Student: How does this starting nanobody sit on its target, an AsnC family transcriptional regulator from Aliiruegeria?

Target: MNNCVFVQIRCAPGTTYEVADAIALREIHSELFSTSGEYDLLLKLYVPEGADVGHYINENVACIPNVQRTLTTMTFRAF

Nanobody: QVQLQESGGGLVQPGGSLRLSCAASGRTISDYSMSWFRQAPGKEREFVAVAFRSGGRTFYADSVQGRFTVSRDDAKNTVYLQMNSLKPEDTAVYYCAIVEWKDGIYRPSYWGQGTQVTVSA

Tutor: It covers a helix and the neighbouring loop. Numbering each chain sequentially, its Ser33, Arg53 and Tyr106 make polar contacts with target Asp21, while Phe37, Phe47, Val50 and Val99 surround target Leu25. Its Arg57 and Arg45 form salt bridges with target Glu18 and Glu27, respectively. All structures and binding effects here, however plausible, are computed rather than measured.

Student: Does swapping in Phe52Leu and Tyr106Arg on the nanobody compromise binding?

Tutor: Yes, it is predicted to. Phe52 in CDR2 rests against target Glu18 and Asp21, and Tyr106 in CDR3 covers target Ala20, Asp21 and Ala24. The variant has no reliable pose, perhaps because both rings are gone.

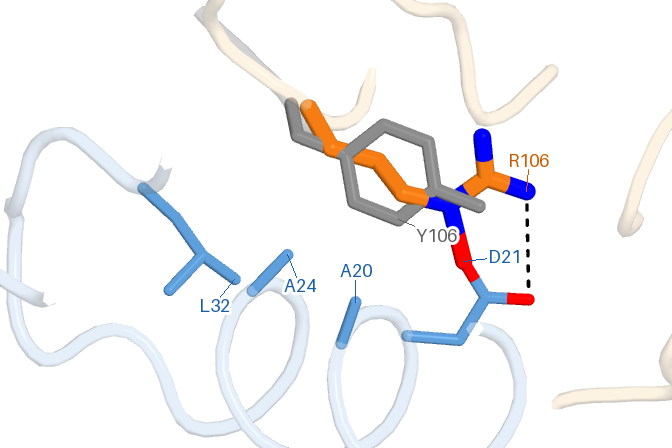
Tyr106Arg beside target Ala20, Asp21, Ala24 and Leu32, with the old side chain gray, the new one orange and target residues blue. Each close-up shows one of several predicted models, with close polar atoms joined by dashes; some don't hold up in repeat predictions, and the text doesn't count them.

Student: Do Ser33Gly, Phe52Ser and Tyr106Trp favour or disfavour binding?

Tutor: They disfavour it in the prediction, leaving placement uncertain. Glycine in CDR1 cannot supply Ser33's hydrogen bond to target Asp21, serine offers less surface than Phe52, and tryptophan lacks Tyr106's hydroxyl.

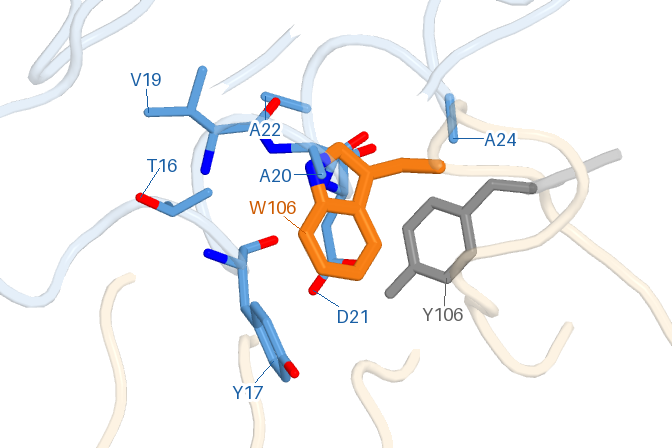
Tyr106Trp, laid onto the earlier pose, near target Tyr17, Ala20, Asp21 and Ala24.

Student: How would Phe52Leu with Phe59Tyr change the interaction?

Tutor: It would be expected to weaken, with no dependable pose. Leucine again replaces the ring over target Glu18 and Asp21, while tyrosine adds a hydroxyl to the CDR2 ring touching target Pro65. Either could be responsible.

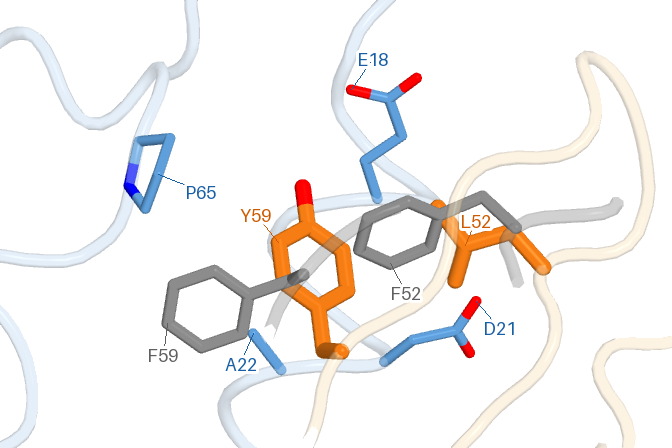
Phe52Leu and Phe59Tyr with target Glu18, Asp21 and Pro65.

Student: Which way does affinity move with Arg53Trp, Val99Asp and Ile105Phe?

Tutor: Downward, as modelled, and the pose is unresolved. Tryptophan cannot keep Arg53's salt bridge to target Asp21. Asp99 would bring negative charge beside that same acid and hydrophobic Leu25, probably a poor match. Ile105 only grazes the target to begin with.

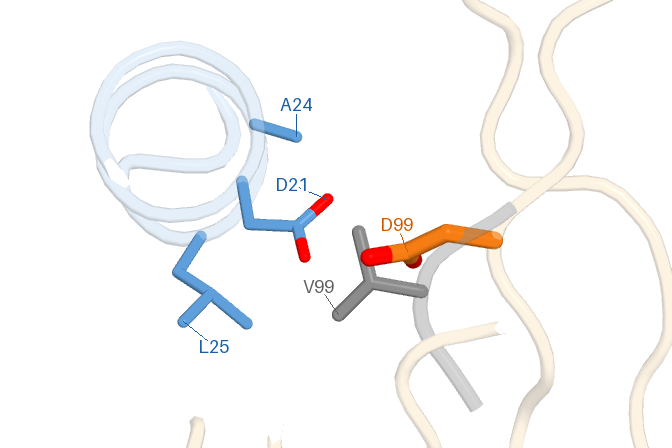
Val99Asp with target Asp21, Ala24 and Leu25.

Student: Do Phe52Glu and Pro108Val compromise binding?

Tutor: Yes, predicted binding falls, and no clear pose emerges. Glu52 may be repelled by target Glu18 and Asp21. Replacing Pro108, which lies against target Glu27, could also loosen CDR3.

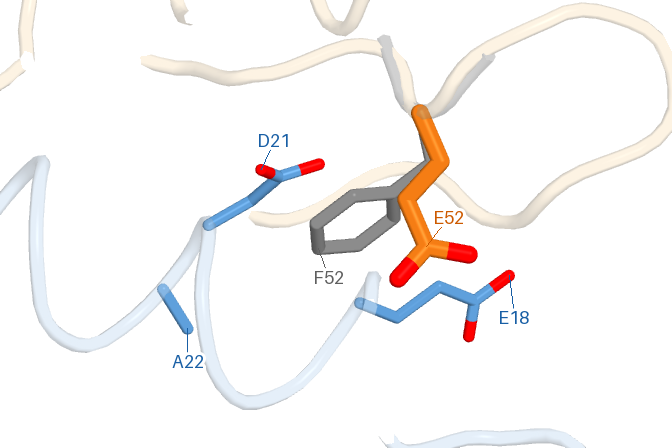
Phe52Glu, laid onto the earlier pose, beside target Glu18, Asp21 and Ala22.

Student: Comment on whether Val99Ile, Asp103Gly and Gly104Asp favour binding.

Tutor: They are predicted to favour it, making this the best design so far. Ile99 keeps valine's contacts with target Asp21 and Leu25, with one more carbon. Position 103 makes no lasting contact either way. Previously unengaged, position 104 now packs against target Glu31 and Phe33 and forms a backbone-to-backbone hydrogen bond with Leu32.

Nanobody Trp101 and Tyr106 also reach that leucine, and Pro108 meets target Ala24, although Phe59 leaves target Pro65 and Tyr106 loses a hydrogen bond to target His29. CDR3 seems to settle along the target's strand, but no single swap can take the credit.

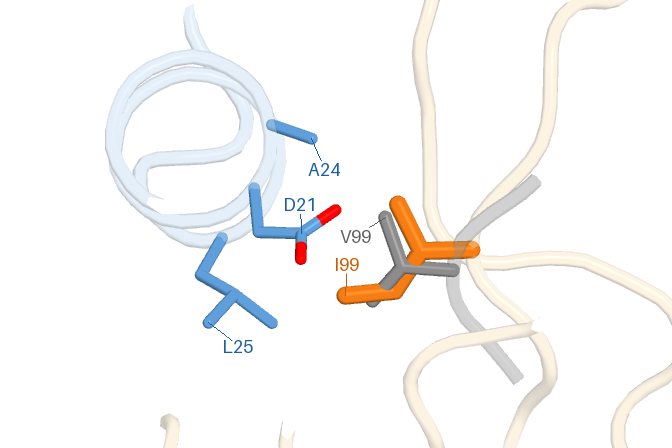
Val99Ile with target Asp21, Ala24 and Leu25.

Student: How would adding Phe52His and Arg57Ser change the interaction?

Tutor: It would strengthen it, by prediction, so both swaps carry forward. His52 preserves the ring contacts with target Glu18 and Asp21 and adds a hydrogen bond to Asp21. Ser57 trades arginine's salt bridge and packing at Glu18 for a hydrogen bond. Compact donors appear to suit these acids, even though nanobody Asp104 now sits near the like charge of target Glu31.

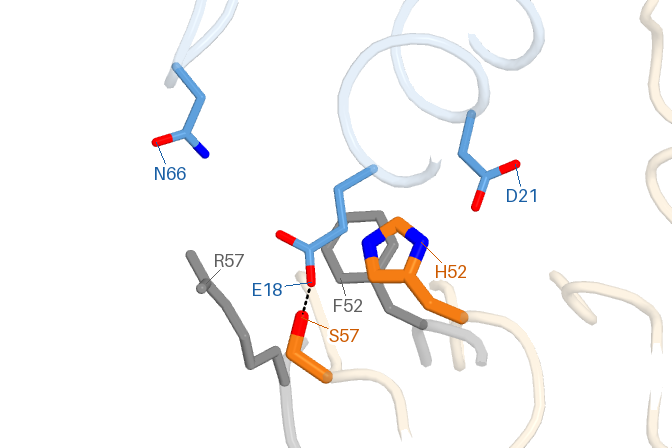
Phe52His and Arg57Ser with target Glu18, Asp21 and Asn66.

Student: Where does affinity go with Ser33Tyr and Tyr106Glu?

Tutor: Predicted affinity drops sharply below the best design so far, with no trustworthy pose. Both original residues hydrogen-bond to target Asp21. Tyr33 may crowd it, while Glu106 would confront it with another negative charge.

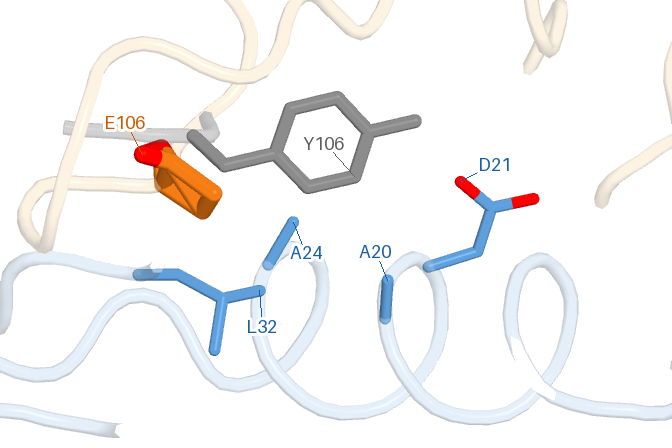
Tyr106Glu, laid onto the earlier pose, near target Ala20, Asp21, Ala24 and Leu32.

Student: Do Val50Met and Ile99Val compromise binding?

Tutor: Yes, severely in the prediction, and placement becomes uncertain. Both positions touch target Leu25. Lengthening one side chain while shortening the other may spoil the fit, although both stay hydrophobic.

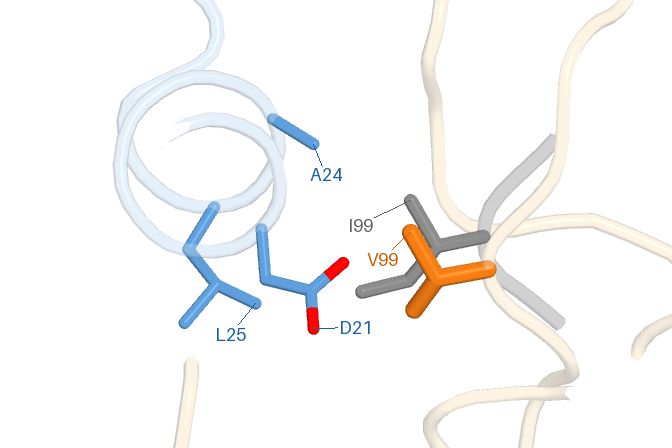
Ile99Val with target Asp21, Ala24 and Leu25.

Student: Are His52Tyr and Ile99Gly favourable or unfavourable?

Tutor: Strongly unfavourable, as computed, with no settled pose. Tyrosine is longer than histidine and may not reproduce its hydrogen bond to target Asp21. Glycine removes the side chain covering target Leu25.

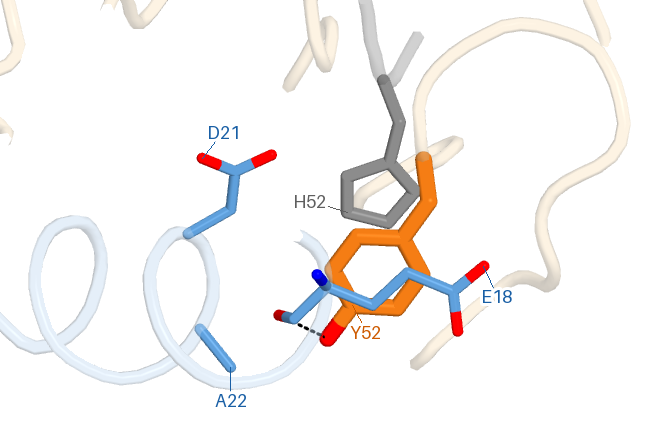
His52Tyr with target Glu18, Asp21 and Ala22.

Student: What would Arg53Glu and Tyr106His do to the interaction?

Tutor: They are expected to weaken it greatly, and the model finds no convincing pose. Arg53 now leans on target Tyr17, and reversing its charge near an acidic helix could hurt. His106 may be too short to span target Asp21 and Leu32 as tyrosine does.

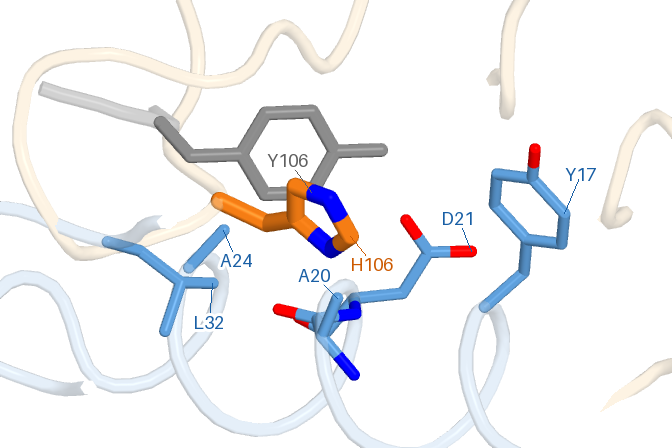
Tyr106His, laid onto the earlier pose, near target Tyr17, Ala20, Asp21, Ala24 and Leu32.

Student: Which direction does affinity take with Ile99Val and Asp104Gly?

Tutor: Steeply downward, in the model. Val99 only brushes target Asp21, Ala24 and Leu25. Gly104 keeps the backbone bond to target Leu32 and removes the like-charge pairing, but loses the packing on Glu31 and Phe33. This suggests that side-chain packing matters at one or both positions, and that the backbone bond cannot make up for it.

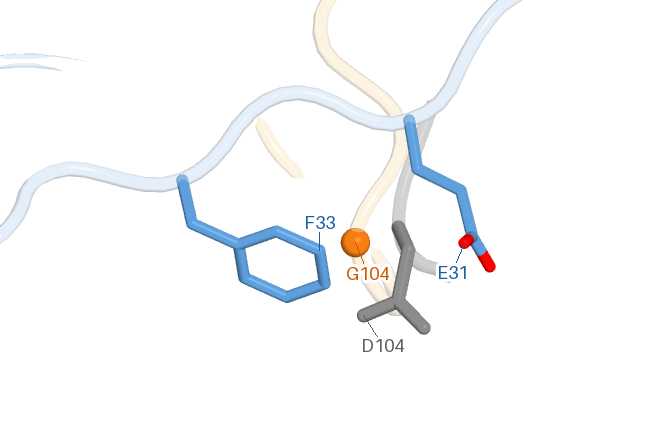
Asp104Gly with target Glu31 and Phe33.

Student: Is binding compromised by Ser33Thr, Arg107Lys and Pro108Ser?

Tutor: Yes, heavily, according to the prediction, and the pose is in doubt. Threonine's extra methyl may disturb the hydrogen bond to target Asp21. Arg107 merely skims target Ala24, but Pro108 packs against it, and serine is more polar and flexible.

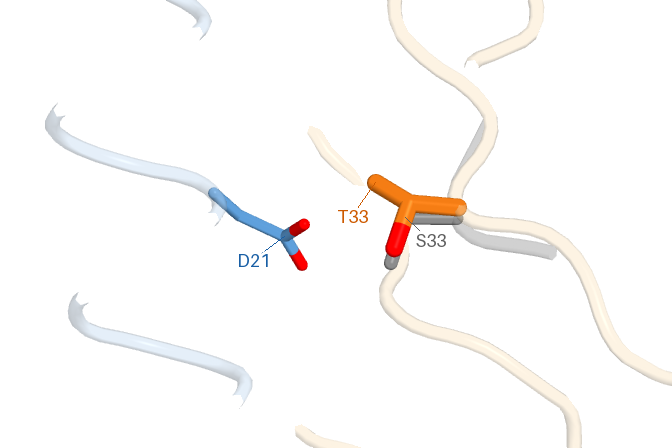
Ser33Thr, laid onto the earlier pose, beside target Asp21.

Student: Do Ser35Asn, Ile99Leu and Tyr106Met favour binding?

Tutor: They markedly disfavour predicted binding, giving no reliable pose. Asparagine enlarges a CDR1 residue at the edge of target Leu25, leucine shifts the branch point beside it, and methionine cannot replace tyrosine's hydrogen bond to target Asp21.

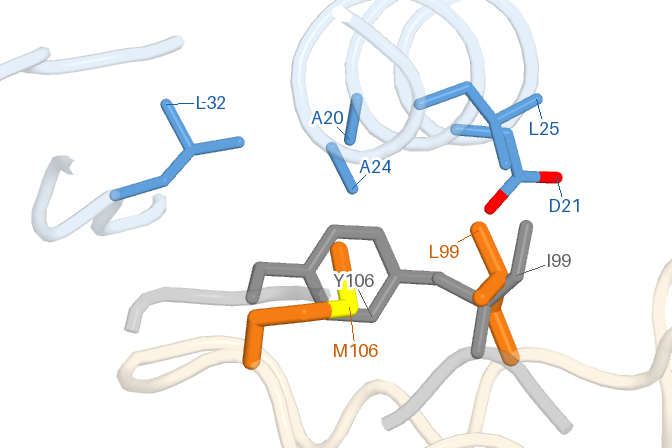
Tyr106Met and Ile99Leu with target Ala20, Asp21, Ala24, Leu25 and Leu32.

Student: How would Lys102Glu and Ile105Val affect the interaction?

Tutor: They would strengthen it, as modelled, giving a new best design so far. The contacts don't explain why. Position 102 in CDR3 has no persistent target contact before or after, and Val105 only grazes target Ser30 and Glu31, as isoleucine does.

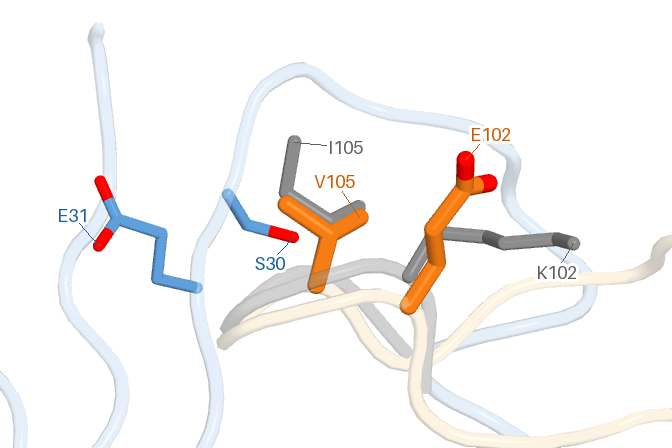
Ile105Val and Lys102Glu with target Ser30 and Glu31.

Student: Which way does affinity move with Val50Leu and Tyr106Asn?

Tutor: Far downward in the prediction, without a dependable pose. Leucine may crowd target Leu25. Asparagine can donate a hydrogen bond, but lacks tyrosine's reach and broad face over target Ala20, Ala24 and Leu32.

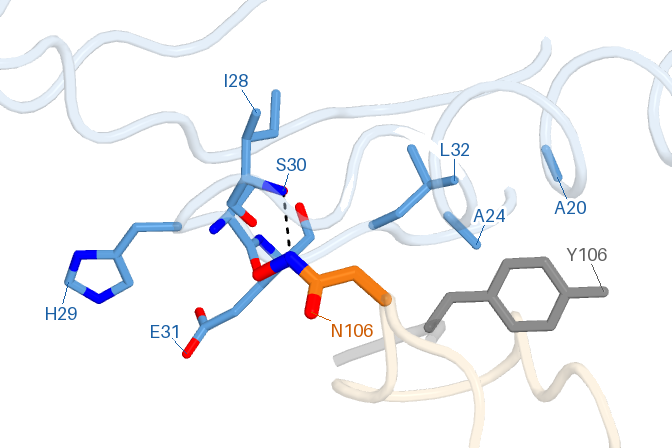
Tyr106Asn with target Ala20, Ala24, His29 and Leu32.

Student: Do Ile99Tyr, Trp101Met and Tyr106Asn compromise binding?

Tutor: Yes, the predicted loss is large, and placement is again unclear. Besides removing the ring at 106, this variant puts a bulky one where Ile99 meets target Asp21 and Leu25. Trp101 has only a glancing contact with target Leu32, though it could help shape CDR3.

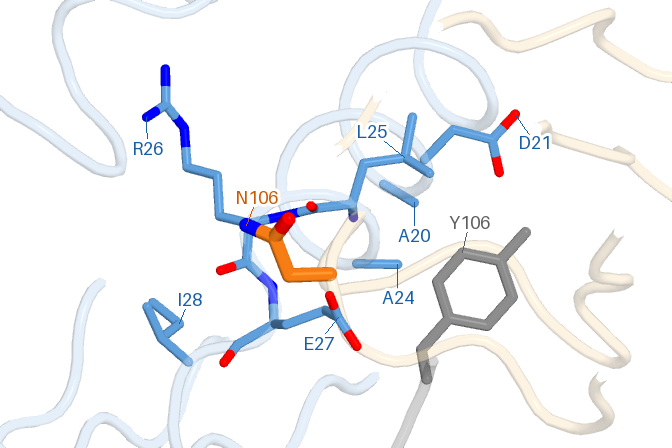
Tyr106Asn, laid onto the earlier pose, near target Ala20, Asp21, Ala24 and Leu25.

Student: Comment on whether Ser35Gly and Asp104Ser favour or disfavour binding.

Tutor: They are predicted to disfavour it. Ser104 looks attractive, keeping the packing and backbone bond while replacing the like-charge pairing with a hydrogen bond to target Glu31. However, Gly35 loses a faint contact with target Leu25, and framework Phe37 loses its contact with target Glu27. Those losses may outweigh the gain, but the two swaps cannot be separated.

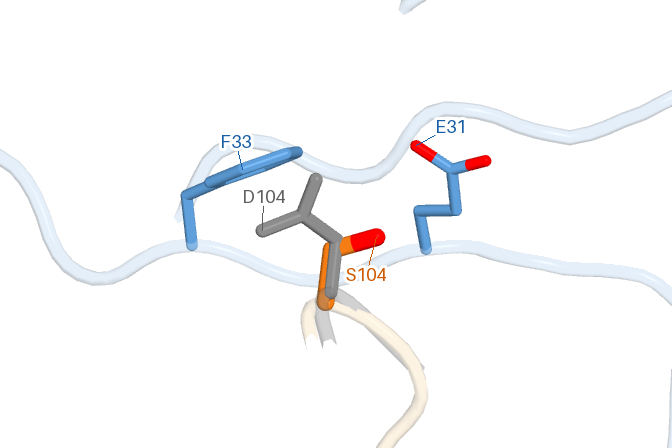
Asp104Ser with target Glu31 and Phe33.

Student: Which design is best overall?

Tutor: The one carrying Phe52His, Arg57Ser, Val99Ile, Lys102Glu, Asp103Gly, Gly104Asp and Ile105Val. It is predicted to bind far better than the start, with moderate confidence in the interface.

Sequence: QVQLQESGGGLVQPGGSLRLSCAASGRTISDYSMSWFRQAPGKEREFVAVAHRSGGSTFYADSVQGRFTVSRDDAKNTVYLQMNSLKPEDTAVYYCAIIEWEGDVYRPSYWGQGTQVTVSA

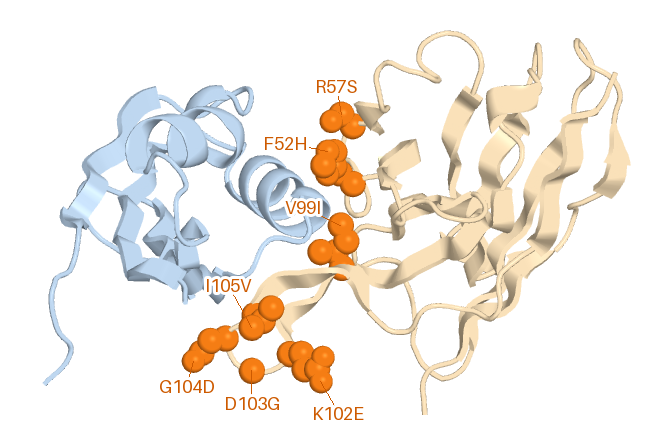
The whole final complex, with the target pale blue, the nanobody pale orange and side chains differing from the start as orange spheres.

Student: What does this target want from a binder?

Tutor: The predictions favour hydrogen-bond donors around its acids: nanobody Ser33, His52 and Tyr106 at Asp21, Ser57 at Glu18, and positively charged Arg45 at Glu27. Its Leu25 suits a close hydrophobic surround of Phe37, Phe47, Val50 and Ile99. Along its strand, they favour a backbone bond to Leu32 and a side chain at nanobody position 104 that packs on Glu31 and Phe33.

They argue against acids facing Asp21, resizing the residues around Leu25, and replacing Tyr106, whose ring bridges helix and strand. Every variant lacking that tyrosine fares worse, but all carry other swaps too, so these preferences remain inferences from combinations.